# Reading a minibinder interface through its side chains

The target was a cysteine-rich CPCC domain-containing protein from Gammaproteobacteria.

Target sequence: MPRHPWNEEQQAALNQRRALFATRYQHITLNKRHRVNRTACPCCGYPTIGERGRYEICGLCFWEDDGQDDDDADTCWGGPNGDYSLTEARLNVLLHDSMYHPDNNTTVTGPDTAEINAIKQALRDLYTRLPVQADADLPAAWKTILEQERTLRKARDKRWKALQAPP

Starting minibinder sequence: MKWDKYDQLYHHIRKQMLLRGNSSPVEIYKIDDNGYVYFLAGDKKYKAKQLDENNPHKLIIEELD

A model of the two together, with the target as the first chain:
């Protein structure tokens, strides 16, 4: 049996990140029509989803949250995440910035480009600043984060359109 | 948890649209006899078909007029 390369130090670091984003970013009012309601993705640990177990897709790592978590992380559920267990997806995020392994990436776009990975890193940096923000500053901080999330979606659209261009 | 074939296809379509930068809700409205699934995402219509049963994330998705 091969060893699982995901280790206790890596698990502890992920647990710490998830704890930072678990509950504080609920019901943050931006304006009359917009609230932020975010919690940590079980795969990458960043506050990219609204509620656990609702099949939200993490914009950073692409894990689709079907409710899998630590108690059954080594089991491949065979659902929206295909042949990836949560443990394998977590290791791929650590090494490759995606739940998908680059040598076995079955997405139609393949692995993220260097441009997209740089945009994702800027987004991670913004999330990492959240815990040091006073509550009064959270609306402004989240407006900046939402803008960077939109930038990521636009970069993916641009890449997709470029892949559709005739050879 | 067990997933029927069409639930799995719906979720794979959502991931492929998000990889294409489209976060609009997906609404399936038709499945034809050739195995194509027709859906809306935002104000545009699409059709999708799974290329390979062994690679469930690999889809043909074509925008319709």
């Amino acid at each position: 049996m091969p060893r699982h390369p995901w280790n206790e130090e890596q698990q502890a670091a992920l647990n710490q990140r998830r704890a930072l984003f678990a509950t504080r970013y609920q019901h943050i009012t931006l304006n009359k029509r917009h609230r932020v309601n975010r919690t940590a993705c079980p795969c990458c640990g960043y506050p990219t989803i609204g509620e656990r177990g609702r099949y939200e897709i993490c914009g950073l790592c692409f894990w689709e949250d079907d409710g899998q978590d630590d108690d059954d992380a080594d089991t491949c559920w065979g659902g929206p995440n295909g042949d990836y267990s949560l443990t394998e997806a977590r290791l791929n995020v650590l090494l490759h910035d995606s739940m998908y392994h680059p040598d076995n990436n079955t997405t139609v776009t393949g692995p993220d480009t260097a441009e997209i990975n740089a945009i994702k890193q800027a987004l991670r940096d913004l999330y990492t600043r959240l815990p040091v923000q006073a509550d009064a500053d959270l609306p402004a901080a989240w407006k900046t984060i939402l803008e960077q999330e939109r930038t990521l979606r636009k970069a993916r659209d641009k890449r997709w359109k470029a892949l559709q261009a005739p050879p | 948890m067990k997933w029927d074939k069409y639930d799995q296809l719906y979720h794979h379509i959502r991931k492929q649209m998000l990889l294409r930068g489209n976060s609009s809700p997906v609404e399936i409205y038709k499945i034809d006899d050739n195995g194509y699934v027709y859906f809306l995402a935002g104000d545009k219509k699409y059709k999708a078909k799974q290329l390979d049963e062994n690679n469930p994330h690999k889809l043909i998705i074509e925008e319709l007029d």

Every structure and every effect on binding described here was computed rather than measured.

## 1. p.Arg14Tyr

Predicted affinity fell with p.Arg14Tyr, in the binder's first helix. Arg14 had formed a salt bridge with target Glu64, hydrogen-bonded to the backbone of Tyr55 and rested against Ile57. The mutant could not be placed reliably on the target, so its contacts were unknown, but losing the positive charge beside Glu64 was a plausible cause. The starting sequence remained the working design.

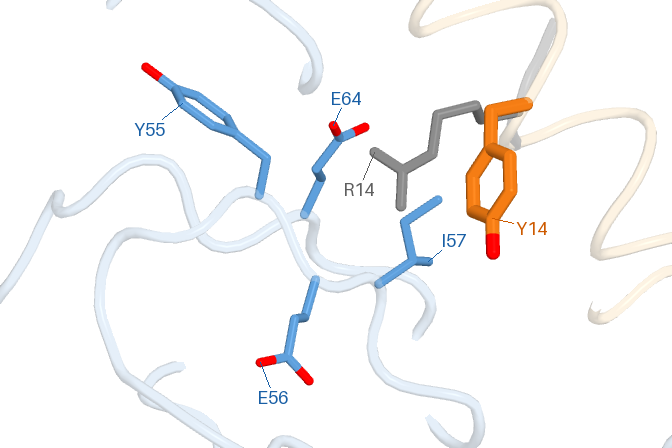
The p.Arg14Tyr mutant laid onto the earlier pose, with the old side chain in gray, the new one in orange, and target Tyr55, Glu56, Ile57 and Glu64 in blue. The close-ups each come from a single predicted structure, whose polar contacts are dashed; the text follows the consensus of the predictions, so the two can differ.

## 2. p.Arg20Met

At the end of the same helix, p.Arg20Met sent computed binding sharply up. Arginine had touched only target Trp160, whereas methionine lay against both Trp160 and Val108. Binder Ile61 also came into contact with Val108, although binder Lys44 ended up near the like charge of target Lys161.

An uncharged, aliphatic side chain probably suited this hydrophobic patch better than arginine, whose charge is costly to shield from water. The mutant became the working design.

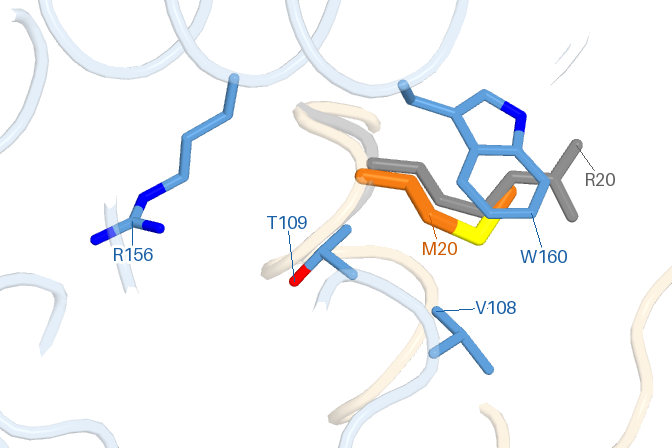
Binder substitution p.Arg20Met with target Val108, Thr109, Arg156 and Trp160.

## 3. p.Lys58His

The loop substitution p.Lys58His left predicted affinity about level. Histidine leaned on target Thr106 just as lysine had, while the binder's neighboring His57 lost its contact with target Gly82. Either side chain seemed adequate for touching Thr106, and the working design kept Lys58.

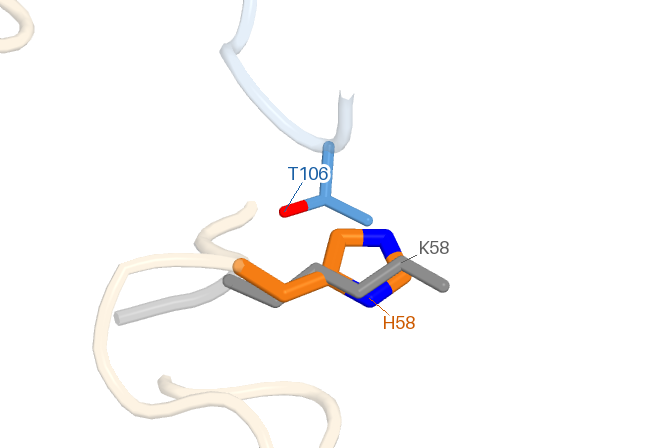
Binder substitution p.Lys58His beside target Thr106.

## 4. p.Arg14Glu

Computed binding went down when p.Arg14Glu reversed a charge on the binder helix. The salt bridge to target Glu64 disappeared, along with the hydrogen bond to Tyr55 and the packing against Ile57. In their place, two negative side chains sat close together. Repulsion probably added to the cost of the lost contacts, and Arg14 stayed.

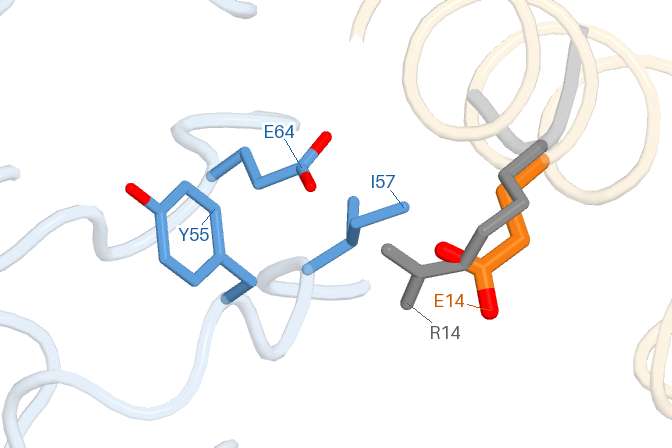
Binder substitution p.Arg14Glu with target Tyr55, Ile57 and Glu64.

## 5. p.His57Ser

With p.His57Ser, in a binder loop, computed binding held steady. The histidine had rested against target Gly82 and Thr106, while the smaller serine made a hydrogen bond to Thr106. That polar contact may have offset the lost packing. The substitution was not carried forward.

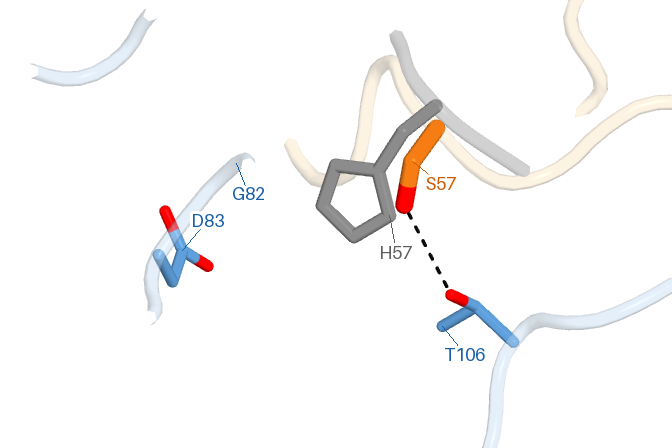
Binder substitution p.His57Ser near target Gly82, Asp83 and Thr106.

## 6. p.Met20Ile and p.Asn55Arg

Combining p.Met20Ile with p.Asn55Arg made no clear difference to predicted affinity. On the helix, Ile20 kept the contact with target Trp160 but did not reach Val108. In the binder loop, Asn55 had only grazed target Thr106, whereas Arg55 formed a salt bridge with Asp83 and a hydrogen bond with Asn104.

A loss and a gain may have cancelled, or neither substitution may have mattered much. The working design took up neither.

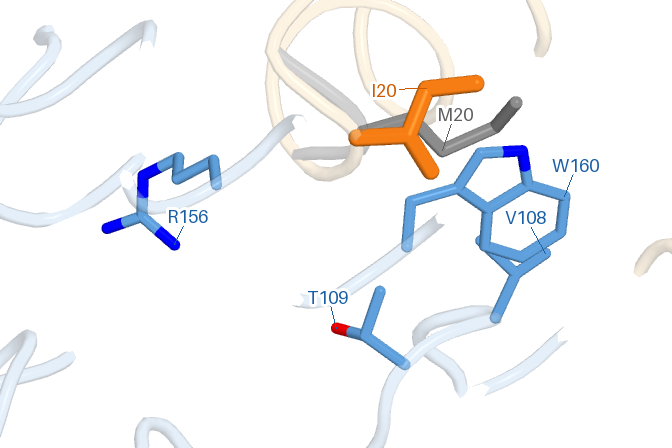
Binder substitution p.Met20Ile with target Val108, Thr109, Arg156 and Trp160.

## 7. p.Leu19Lys and p.Glu27Lys

Predicted affinity fell for the mutant carrying p.Leu19Lys and p.Glu27Lys. Lys19, on the helix, preserved leucine's packing against target Phe62 and Thr107. It added hydrogen bonds to Thr107, Thr109 and the Gly110 backbone, plus a salt bridge with Asp112, but also approached the target's positive Arg156. Binder Gln16 gained a contact with Thr107. Position 27, on the binder's first strand, had no lasting target contact in either form.

The new polar bonds may not have repaid the cost of putting a charge beside Phe62 and Arg156, though an indirect effect of Lys27 could not be excluded. Both substitutions were dropped.

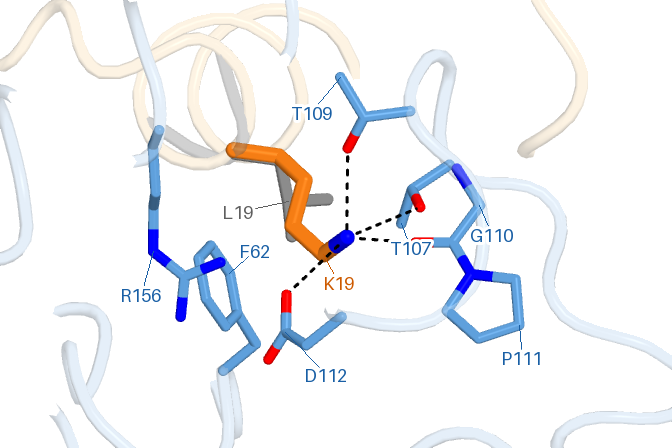
Binder substitution p.Leu19Lys among target Phe62, Thr107, Thr109, Gly110, Asp112 and Arg156.

## 8. p.His12Val and p.Gln16Glu

Two helix substitutions, p.His12Val and p.Gln16Glu, together brought computed binding up. His12 had lain against target Pro80, while Val12 found no consistent partner. Glu16 retained glutamine's packing against target Val108 and its hydrogen bond to that residue's backbone, and also reached Thr107. Nearby, binder Lys15 gained a hydrogen bond to target Tyr100.

A closer fit along the Thr107 and Val108 loop was one possible explanation, but neither substitution was tested alone. Both entered the working design, joining Met20.

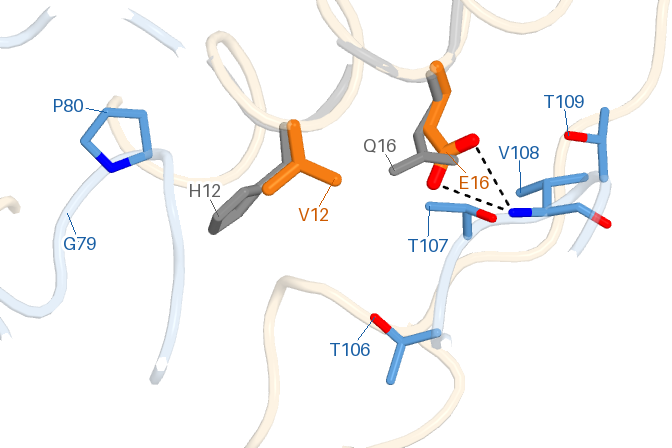
Binder substitutions p.Gln16Glu and p.His12Val with target Gly79, Pro80 and Thr106 through Thr109.

## 9. p.Gly21Tyr

Just past the binder helix, p.Gly21Tyr made predicted affinity fall steeply. Gly21 had sat in a loop, lightly brushing target Arg153, Arg156 and Asp157. No dependable arrangement of the mutant complex emerged. There may have been too little room so near the target helix, or the turn may have needed glycine's backbone freedom. Gly21 was retained.

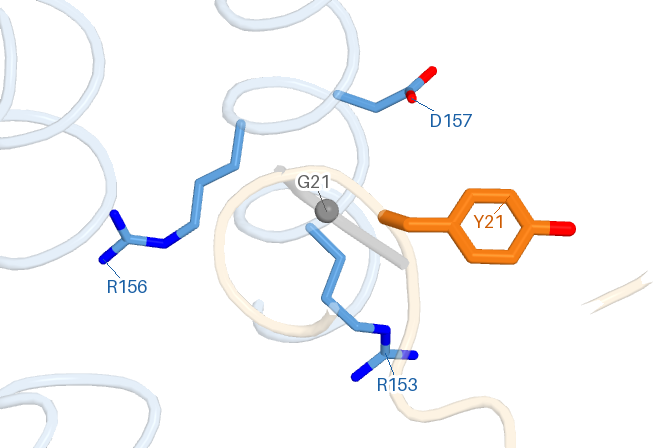
Binder substitution p.Gly21Tyr with target Arg153, Arg156 and Asp157.

## 10. p.Gly21Ala

Computed binding went far down with p.Gly21Ala. The mutant's position on the target was again uncertain, leaving nothing to compare with glycine's light contacts at target Arg153, Arg156 and Asp157. Because alanine adds only a methyl group, tyrosine's bulk was unlikely to be the whole story. The binder loop appeared to need glycine itself, and the working design kept it.

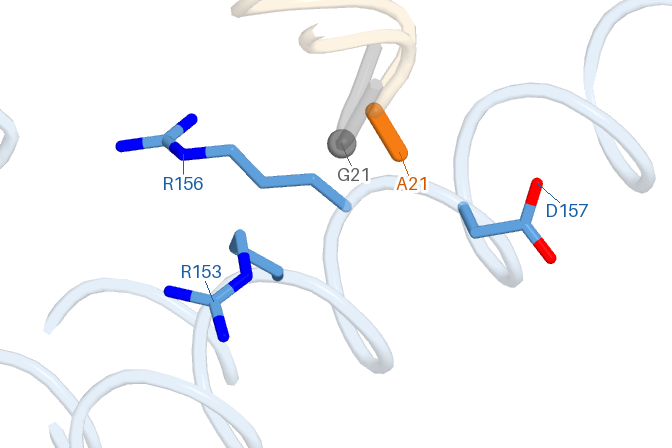
Binder substitution p.Gly21Ala beside target Arg153, Arg156 and Asp157.

## 11. p.Met20Trp

A large fall in predicted affinity followed p.Met20Trp. In the working design, Met20 touched target Val108 and Trp160 and shared a backbone-to-backbone hydrogen bond with Asp157. Tryptophan preserved all of this except the Val108 contact.

That loss alone was a thin explanation for so large an effect. More likely, the broad, rigid ring fitted poorly where an aliphatic chain could settle. Methionine stayed.

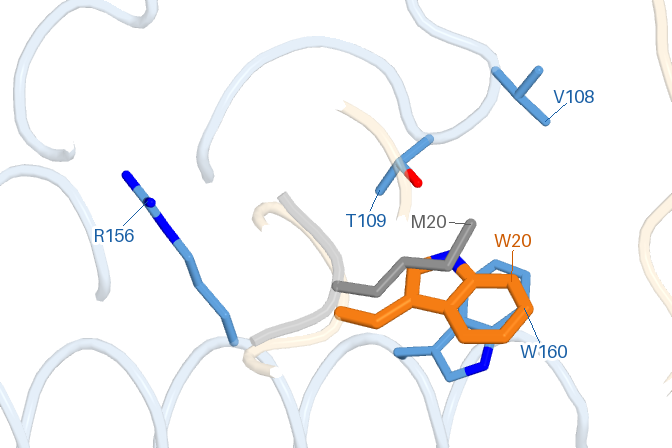
Binder substitution p.Met20Trp with target Val108, Thr109, Arg156 and Trp160.

## 12. p.Arg14Tyr in the updated sequence

Applied to the current working design, p.Arg14Tyr drove computed binding sharply down. This time the complex could be interpreted: tyrosine still lay against target Ile57, but the Glu64 salt bridge and the bond to the Tyr55 backbone were gone. Packing alone apparently could not replace arginine's polar interactions, and Arg14 was kept.

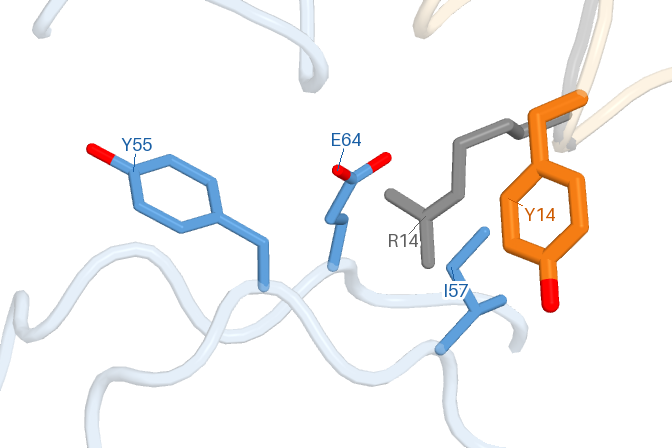
Binder substitution p.Arg14Tyr with target Tyr55, Ile57 and Glu64.

## 13. p.Glu16Leu

Predicted affinity fell a long way with p.Glu16Leu on the binder helix. Leucine touched target Thr107 and Val108 as glutamate had, but its side chain could not hydrogen-bond to the Val108 backbone. The backbone bond between binder Met20 and target Asp157 also vanished.

Both glutamine and glutamate had made the bond to Val108, suggesting that a polar tip here helped seat the end of the helix. The working design retained Glu16.

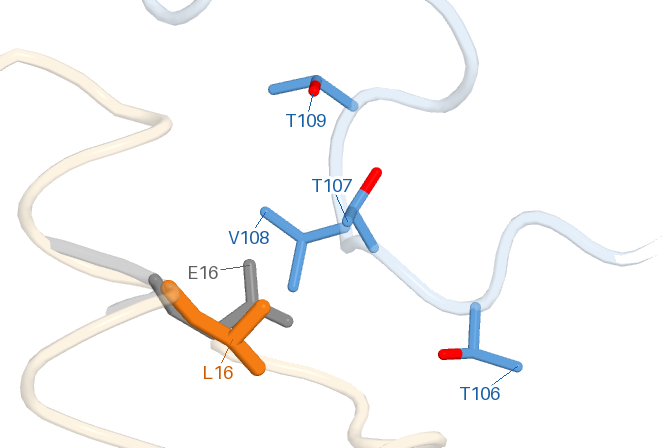
Binder substitution p.Glu16Leu along target Thr106, Thr107, Val108 and Thr109.

## 14. p.Ile61Thr

On the binder's fourth strand, p.Ile61Thr brought computed binding down. Isoleucine had pressed against target Val108, whereas threonine merely skimmed Trp160. Binder Leu19 picked up a Val108 contact, but Glu16 lost both its packing against Thr107 and its bond to the Val108 backbone. The larger, hydrophobic Ile61 probably helped hold this target loop in place, and it remained.

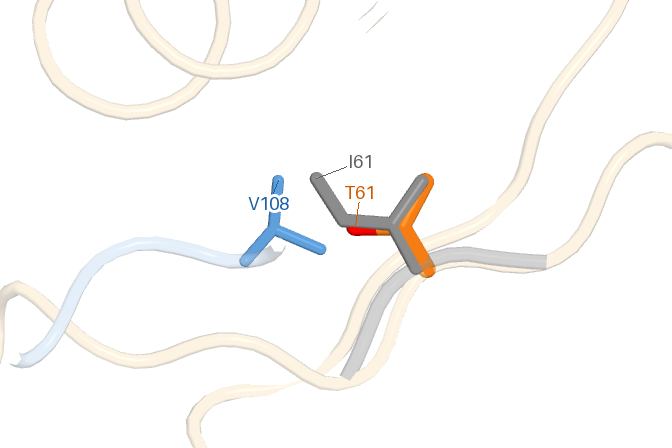
Binder substitution p.Ile61Thr beside target Val108.

## 15. p.Met20Tyr

The p.Met20Tyr mutant showed a steep fall in predicted affinity. Its placement was too uncertain to say what became of methionine's contacts with target Val108, Trp160 and Asp157. Taken with the tryptophan result, this suggested that large aromatic rings did not suit the end of the binder helix. Met20 was kept.

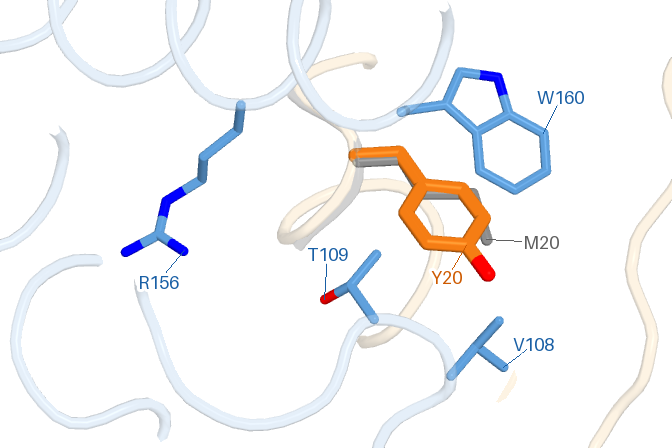
Binder substitution p.Met20Tyr with target Val108, Thr109, Arg156 and Trp160.

## 16. p.Glu16Leu and p.Ile61Gln

When p.Glu16Leu was paired with p.Ile61Gln, computed binding went far down. Both original residues had touched target Val108, one from the helix and one from a strand, and the mutant gave no trustworthy complex. Since p.Glu16Leu had caused a large fall alone, the contribution of Gln61 could not be judged. Neither was adopted.

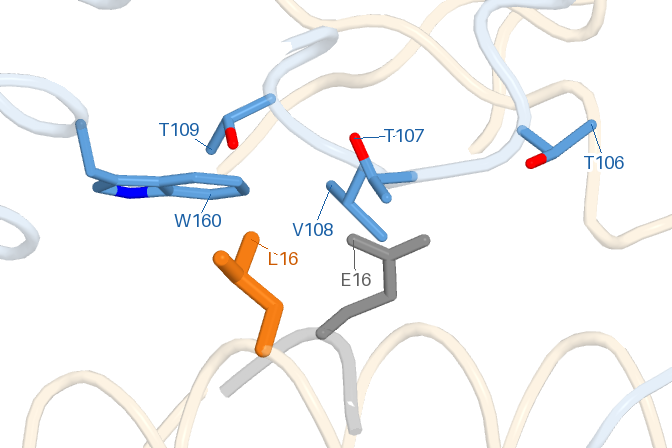
Binder substitution p.Glu16Leu with target Thr106 through Thr109 and Trp160.

## 17. p.Gln8Val

Predicted affinity rose with p.Gln8Val, early in the binder helix. Glutamine had only brushed target Gly78, while valine settled against Gly79. Glycines leave their backbone exposed, and a compact nonpolar side chain may have covered that surface better than a long, mobile polar one. Val8 joined the working design.

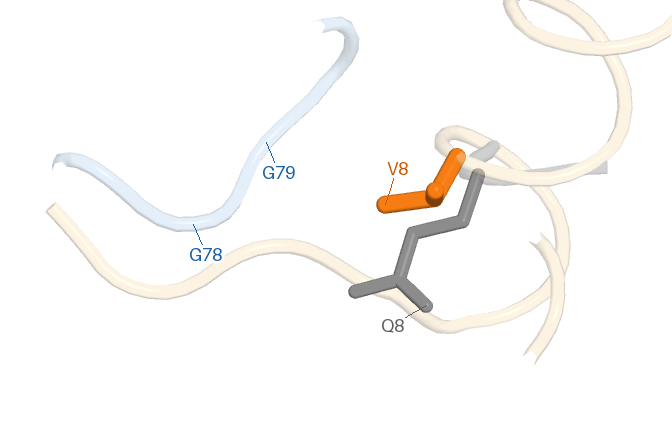
Binder substitution p.Gln8Val beside target Gly78 and Gly79.

## 18. p.Met20Leu

Computed binding was essentially unchanged by p.Met20Leu. Leucine maintained the packing against target Trp160 and the backbone bond with Asp157, but gave up Val108. Tryptophan had shown the same contacts with a much poorer outcome, so side-chain size and shape seemed to matter more here than touching Val108. The working design stayed with methionine.

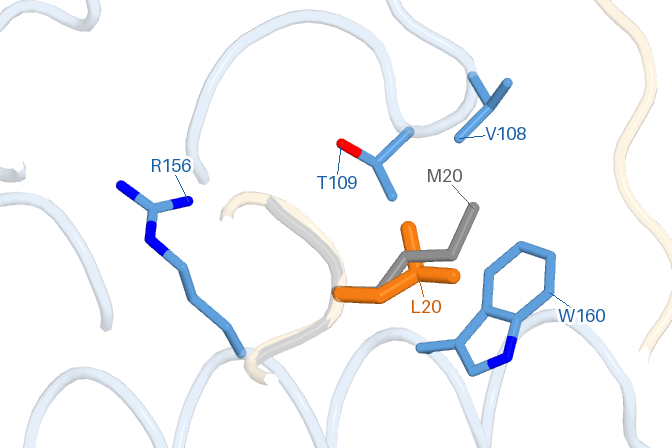
Binder substitution p.Met20Leu with target Val108, Thr109, Arg156 and Trp160.

## 19. p.Gly21His

With p.Gly21His in the loop after the helix, predicted affinity fell sharply. Histidine made only glancing contacts with target Arg153, Asp157 and Trp160, much as glycine had with Arg153, Arg156 and Asp157, and binder Met20 lost touch with target Val108.

These small shifts did not explain the size of the fall. As with alanine and tyrosine, a need for glycine's size or backbone geometry was the likelier reason, and Gly21 stayed.

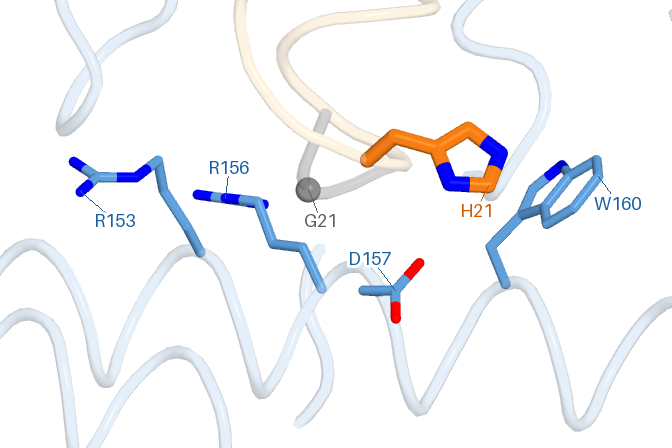
Binder substitution p.Gly21His with target Arg153, Arg156, Asp157 and Trp160.

## The resulting design

The best design overall was mutant 17, carrying p.Gln8Val, p.His12Val, p.Gln16Glu and p.Arg20Met. Its predicted affinity was far above that of the starting sequence, and its interface was modelled with confidence.

Final sequence: MKWDKYDVLYHVIRKEMLLMGNSSPVEIYKIDDNGYVYFLAGDKKYKAKQLDENNPHKLIIEELD

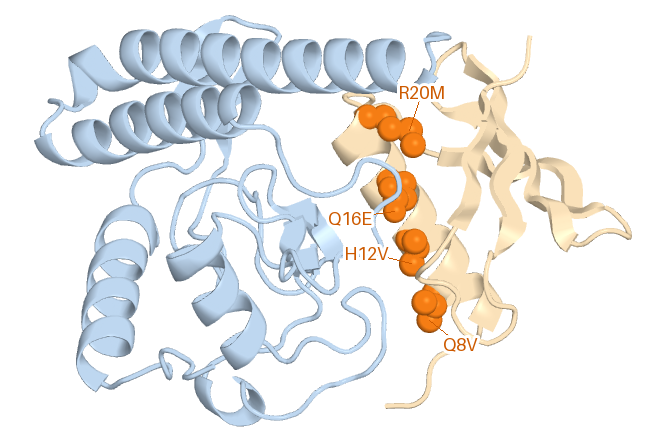
The whole final complex, with the target in pale blue, the binder in pale orange and the side chains that differ from the start as orange spheres.

## What this target wants from a binder

The predictions favored an interface carried mainly by one binder helix. At its polar center, Arg14 paired with target Glu64 and bonded to the Tyr55 backbone. Binder His11 also hydrogen-bonded to Glu64, and Lys15 to target Asn81 and the backbones of Phe62 and Pro80. Around them, binder Trp3 covered target Tyr55, Gly79 and Pro80, while Leu18 and Leu19 shared target Phe62. Trp3, His11, Lys15 and Leu18 were never varied, so their importance was inferred from contacts alone.

Elsewhere on the binder, the predictions favored a compact nonpolar residue at position 8, a hydrogen-bonding side chain at 16 and a hydrophobic one at 61, the last two both meeting target Val108. Position 20 did best with an aliphatic chain such as methionine or leucine against target Trp160, followed by glycine at 21. Binder loop positions 57 and 58 tolerated the substitutions tried.

The choices to avoid, by these predictions, were giving up the positive charge at binder position 14, removing the polar tip at 16, placing arginine or a large aromatic ring at 20, adding a side chain at 21 and putting a small polar residue at 61. Lysine at 19 was also suspect despite its extra polar contacts, although it was tested only as part of a pair.